# Design review: a minibinder against a JAB domain-containing protein

Target, a JAB domain-containing protein: MILKNRHNNLEIVFEESLLKEIETIAVQHYPNEFGGFLLGKYSEDFKSVVIESIILPYKYKASPVLFQRSTKDLEKLFIKEYQENSRYYIGEWHSHPNGSTMYSGTDLNAMIETAESDEVQIKNPLLLIISISKKKMQNFTFYYYSEKKLFAYE

Starting binder: MSEKLKKLEEALKKLEELVKNDKEAMKVLKAYLKAYEELDEKKKEKYAKSIKKILKRLEEKGDLSAFTQDMFSPVREAIEDLEEQKKEEEKR

Predicted starting complex, target first:
Amino acid sequence: MILKNRHNNLEIVFEESLLKEIETIAVQHYPNEFGGFLLGKYSEDFKSVVIESIILPYKYKASPVLFQRSTKDLEKLFIKEYQENSRYYIGEWHSHPNGSTMYSGTDLNAMIETAESDEVQIKNPLLLIISISKKKMQNFTFYYYSEKKLFAYE
Amino acid sequence: MSEKLKKLEEALKKLEELVKNDKEAMKVLKAYLKAYEELDEKKKEKYAKSIKKILKRLEEKGDLSAFTQDMFSPVREAIEDLEEQKKEEEKR
């Protein structure tokens, strides 16, 4: 699948099997929110990012309306993915059980904290929000983070 | 060459030395340099702050995955700047 955003030139590329994997994991946590991280690599022309895999957090807090995750203890795993598979952290994902794919103020603040961290970070991380019911994903939206704002992909 | 530009090019040389043995880091740095080298001095100078910050982070942490991620925006911006510069030259 290829997604475009009217607010930037960065296209998102991914296989449908990625969404199927995320759906399977997210419905196992229903009715709680759940999520993790997105890994991928840039295209050779740097005009797209290919999302290839996900990583799940070791530590997190979740409820039907909240997902907070820790990156603690994940640094070595990210380095391993880079060394073995040439993949980088490119963003985050989480589910909205019985909700829309619209981001909350809490979601935006989490992305601001990630992008403005003094640690190594991506200036423009992606956010994937999926809407789930008890048994399936109903919809998904990717967002591009830039300058304290989130911009939806088509 | 301005003092700002001299410091930027010193930082780029240091980055090249630090990442020379990492294929992904060198790939992204080479892509940046390919576009950067063709930019006029005014466009080059806009990268001085970001490149200095990236160098500092790499020197402090030694994290090549983080460096590669940090460089994504500068690479894309430099490619876009070069495309814009070429369009401006065609209008003359």

All structures and outcomes described here are computed predictions, and none has been checked by experiment.

1. F72N ranks about level with the starting design, which remains the baseline. In binder helix 4, F72 lies against target L10, Y42 and F46, whereas asparagine keeps Y42 and trades the others for Y88. Binder K53 also gains a salt bridge to target D118, so either the ring is dispensable or changes elsewhere offset its loss.

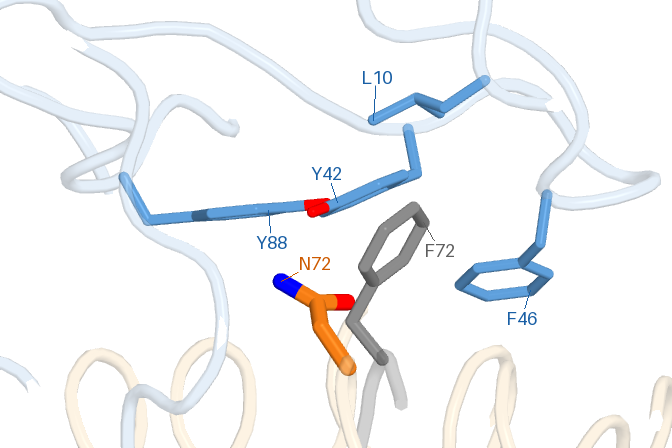
F72N beside target L10, Y42, F46 and Y88, with the old side chain in gray, the new one in orange and target residues in blue. Dashes in these pictures mark polar contacts in a single prediction; the text goes by what most predictions agree on, which may be fewer bonds.

2. F72I/V75W is predicted to be neutral and is not kept. Isoleucine exchanges target L10 for Y88. Where valine touches only target F46, tryptophan extends across Y42, S43 and E44 and hydrogen-bonds to the E44 backbone. Binder V28 and A31 lose their contact with target F46, however, so the larger ring may simply redistribute the packing.

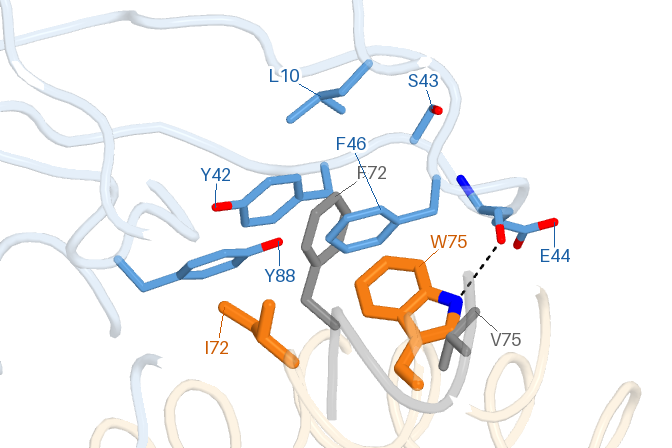
F72I/V75W with target L10, Y42, S43, E44, F46 and Y88.

3. S65A/V75T leaves the ranking essentially unchanged, and the baseline stands. Both helix 4 positions keep their target partners, Y82 for residue 65 and F46 for residue 75. These contacts seem to tolerate a small side chain with or without a hydroxyl.

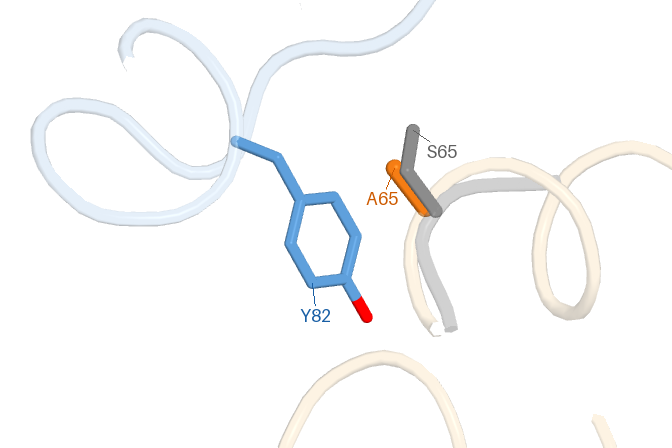
S65A next to target Y82.

4. R76V underperforms in silico. The helix 4 arginine lies along target L10 and F46 and hydrogen-bonds to the F46 backbone, while valine makes no lasting contact. The likely cause is that valine has neither the reach nor a side-chain hydrogen-bond donor.

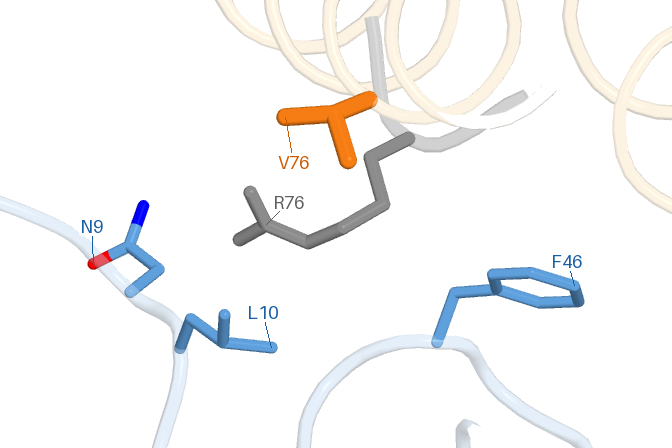
R76V with target N9, L10 and F46.

5. A66F/Q69D ranks lower than the baseline. In helix 4, phenylalanine gains a contact with target V120, and residue 69 shifts from target Y88 to I122. The salt bridge from binder E83 to target K47 disappears. A carboxylate against a hydrophobic side chain may be costly, but the effects of the two edits cannot be separated.

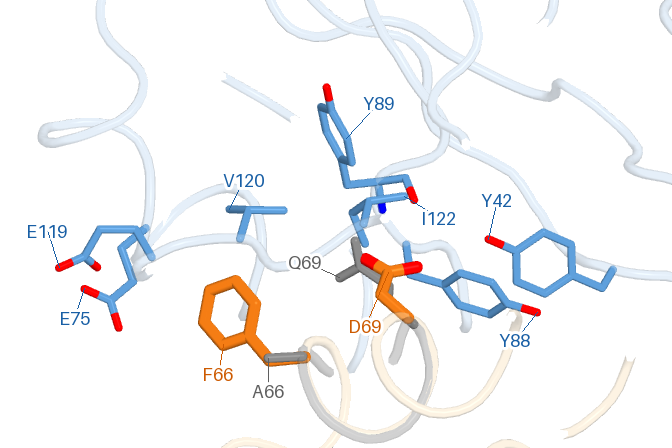
A66F/Q69D among target residues including Y88, V120 and I122.

6. K27R/D70T ranks higher and becomes the baseline. In helix 2, lysine only grazes target E44, whereas arginine forms a salt bridge with it and hydrogen-bonds to the backbone of target Y42. Binder residue 70 just brushes target Q121 before and after. Elsewhere, binder E24 gains packing against target Y88, and binder R57 and Q69 gain hydrogen bonds. The arginine is the more visible change, though either edit could be responsible.

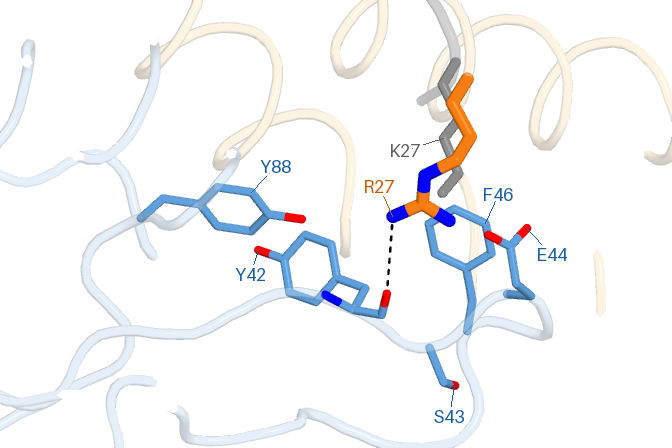
K27R with target Y42, S43, E44, F46 and Y88.

7. D22Y/R76N is predicted to be strongly deleterious. In the baseline, binder loop residue D22 hydrogen-bonds to target Y82, and binder R76 to the backbone of target F46. The candidate cannot be placed reliably on the target, so its new contacts are unknown. Disturbing both attachment points at once is a plausible cause.

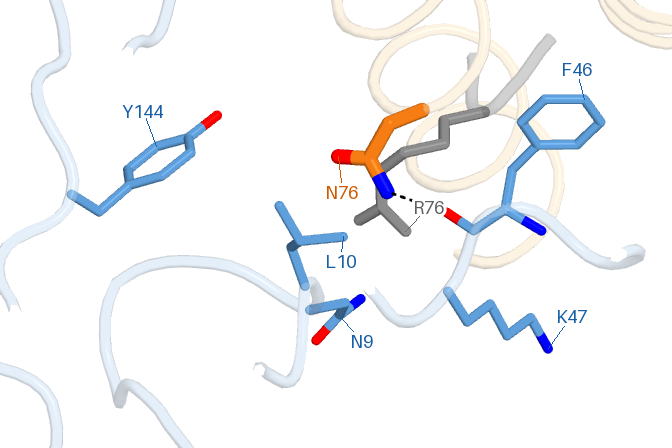
R76N with target N9, L10, F46, K47 and Y144.

8. With R27K/E80Q, the ranking holds about steady, so the baseline keeps R27 and E80. Lysine retains the salt bridge to target E44 but lacks the bond to the Y42 backbone, and binder residue 80 loses a marginal contact with target N9. This cautions against attributing the gain in candidate 6 to arginine alone.

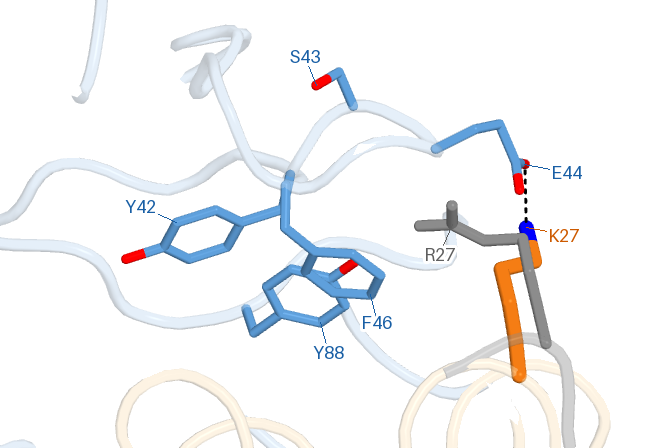
R27K with target Y42, S43, E44, F46 and Y88.

9. The helix 2 pair E24I/R27Y underperforms the baseline in silico. Isoleucine still touches target Y82 but cannot replace the glutamate's hydrogen bond to Y88. Tyrosine reaches target F46 and the E44 backbone, at the expense of the salt bridge and the Y42 backbone bond. The new contacts apparently do not make up for the lost polar ones.

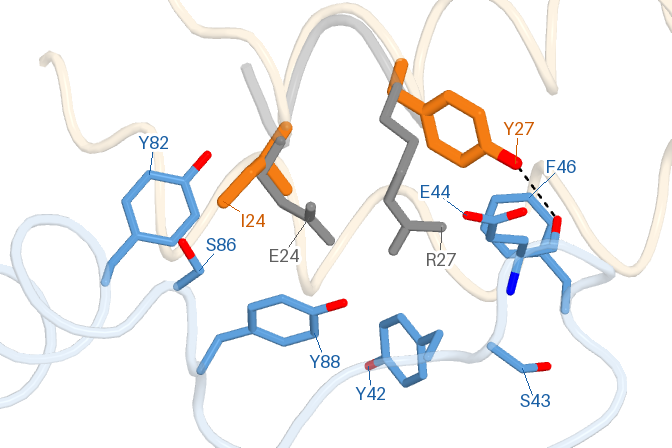
E24I/R27Y among target residues including Y42, E44, F46, Y82 and Y88.

10. T68V is predicted to be beneficial and is carried forward. The helix 4 threonine sits against target Y82 and Y88 and hydrogen-bonds to Y82. Valine, similar in shape but with a methyl in place of the hydroxyl, gives up that bond, keeps the packing and also reaches target Y42. Because the edit stands alone, it is good evidence that this tyrosine-lined site prefers a nonpolar group in the model.

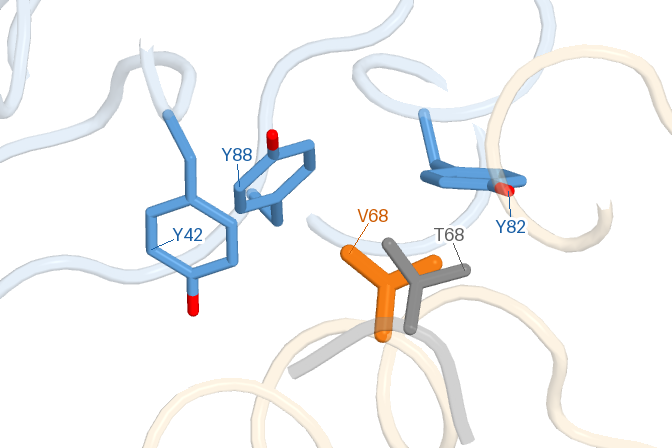
T68V with target Y42, Y82 and Y88.

11. Q69M/F72H ranks alongside the new baseline and is set aside. Methionine keeps target Y89 and I122 but loses Y88, while histidine keeps target Y42 and F46 but loses L10 and V49. Target K41 gains a salt bridge with binder E24 and also lies near the like-charged binder R27. These changes may roughly cancel.

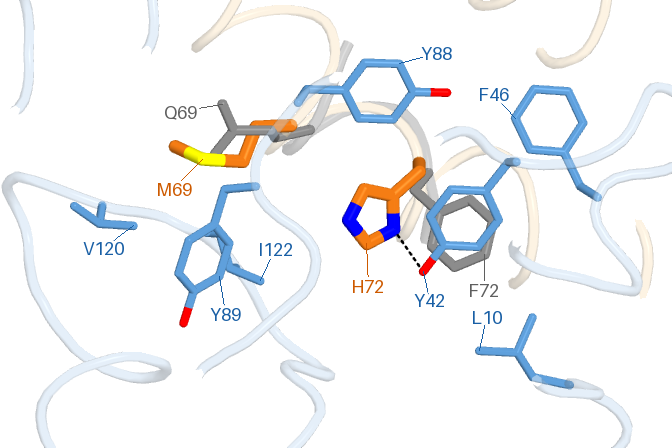
Q69M/F72H among target residues including Y42, F46, Y89 and I122.

12. R27L/I79Y ranks far lower. In this baseline, binder R27 hydrogen-bonds to the backbone of target Y42 and S43, and binder I79 skims target D45 and F46. Neither replacement holds a contact, and binder E24 also loses target Y88. As in candidate 9, removing the long cationic residue at position 27 may loosen helix 2, although both candidates carry a second edit.

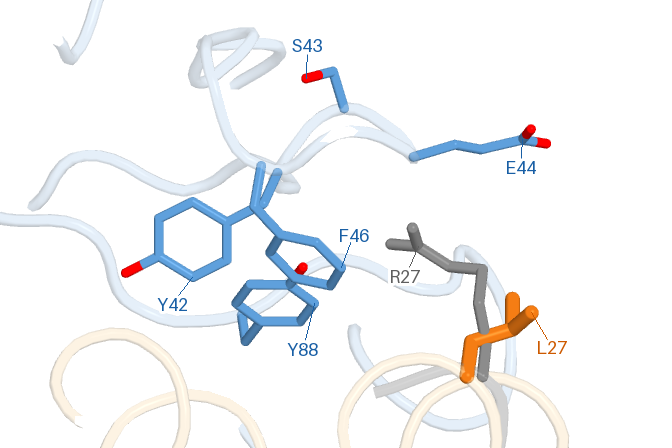
R27L with target Y42, S43, E44, F46 and Y88.

13. A25K/F72D underperforms by a wide margin in silico. The backbone of A25, in helix 2, hydrogen-bonds to target Y82, which the lysine variant hardly touches at this position. Aspartate keeps target Y42 but loses L10, F46 and V49. Since the similarly sized asparagine is tolerated in candidate 1, the cost may come from placing charge beside this hydrophobic patch, from the bulkier residue 25, or from both.

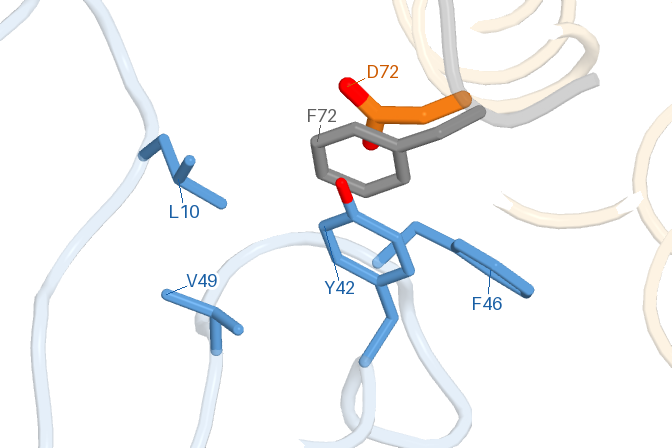
F72D with target L10, Y42, F46 and V49.

14. A66L/F72T outperforms the baseline in silico and replaces it. Leucine makes only a glancing contact with target E119, and threonine retains just Y42 among the phenylalanine's target partners. These local contacts do not explain the gain. It may be indirect, as binder E24 gains a salt bridge to target K41 and binder D63 settles against target I79, but both features also appear in the neutral candidate 11.

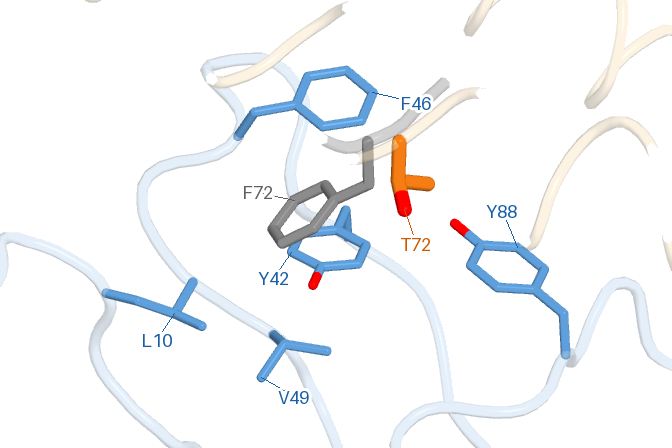
F72T with target L10, Y42, F46, V49 and Y88.

15. E24D is predicted to be deleterious. Glutamate forms a salt bridge with target K41 and a hydrogen bond with Y88. Aspartate, a methylene shorter, stays against target Y82 but bonds to S86 instead. Binder R27 loses its bonds to the target backbone, and binder V28 loses target F46. The charge is unchanged, so reach appears to be what matters.

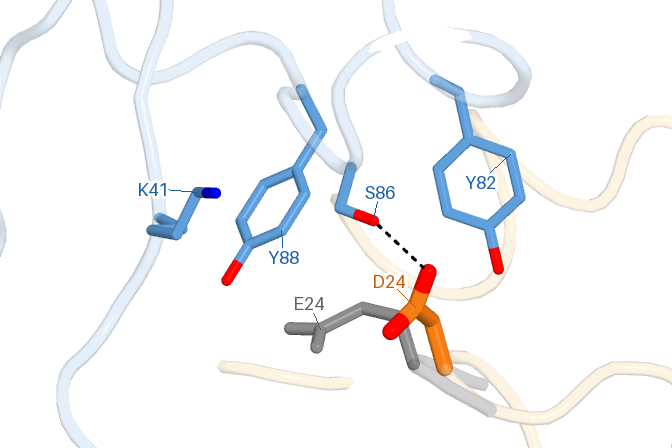
E24D with target K41, Y82, S86 and Y88.

16. For L58F/S65A the prediction is neutral, and the baseline is retained. Residue 58, in helix 3, has no persistent target contact in either form. Alanine at binder position 65 meets target Y82 as serine does, echoing candidate 3.

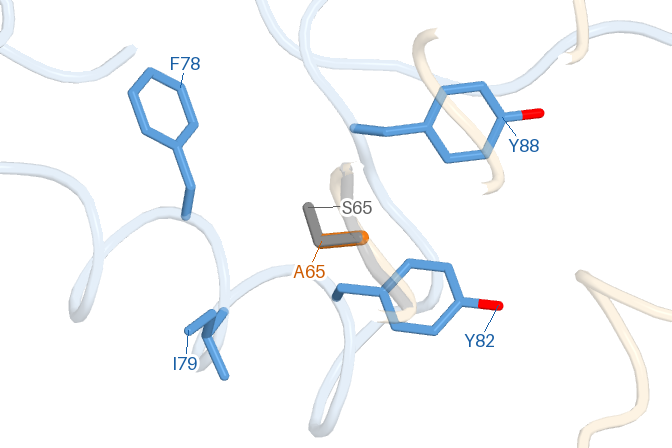
S65A beside target Y82.

17. D22F ranks far lower than the baseline. Aspartate rests against target Y82 and hydrogen-bonds to it, whereas phenylalanine finds no stable partner. Binder A25 also loses its backbone bond to target Y82, and binder E24 its salt bridge to target K41. A new salt bridge from binder R57 to target E75 evidently does not compensate. D22 probably helps position the start of helix 2, consistent with candidate 7.

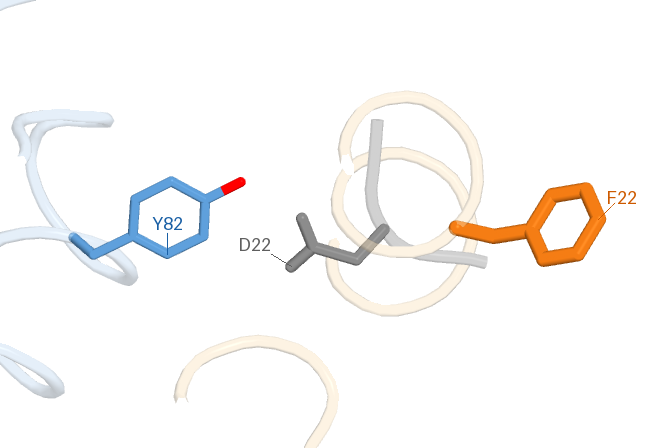
D22F beside target Y82.

The best design is candidate 14, which carries K27R/A66L/T68V/D70T/F72T. It ranks far higher than the start, and its interface is predicted with confidence.

Final sequence: MSEKLKKLEEALKKLEELVKNDKEAMRVLKAYLKAYEELDEKKKEKYAKSIKKILKRLEEKGDLSLFVQTMTSPVREAIEDLEEQKKEEEKR

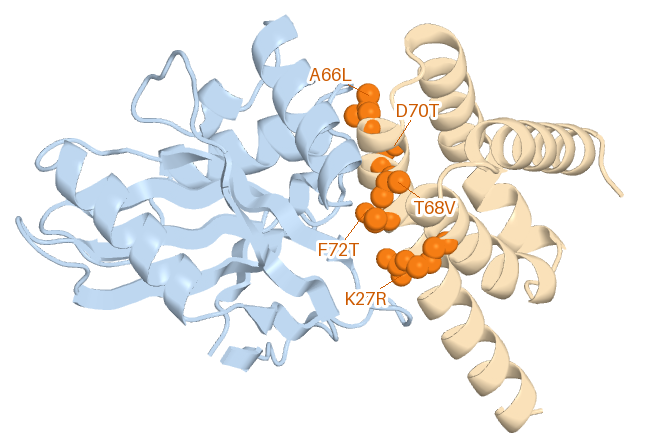
The whole final complex, with the target in pale blue, the binder in pale orange and side chains that differ from the start as orange spheres.

The predictions favor a binder that covers target Y42, F46, Y82 and Y88 with helices 2 and 4 and surrounds that packing with polar contacts. In and just before helix 2, they favor aspartate at 22 and possibly a small residue at 25, both bonded to target Y82. Position 24 does best with glutamate, which is long enough to reach target K41 and Y88. Position 27 appears to suit arginine or lysine, facing the target segment from Y42 to E44.

On helix 4, the predictions favor a compact nonpolar residue at 68 among the target tyrosines, and arginine at 76 to reach target L10 and the F46 backbone. Position 72 accepts varied uncharged residues, with threonine favored in combination with leucine at 66, and position 65 takes serine or alanine. In the final model, binder V28, A31 and V75 cover target F46, while binder E77 and E83 pair with target K123 and K47, though no edit isolates their value.

The clearest changes to avoid are an aromatic residue at binder position 22 and shorter side chains at 24 or 76. On the weaker evidence of paired edits, the predictions also disfavor aspartate at 69 or 72, lysine at 25, and leucine or tyrosine at 27.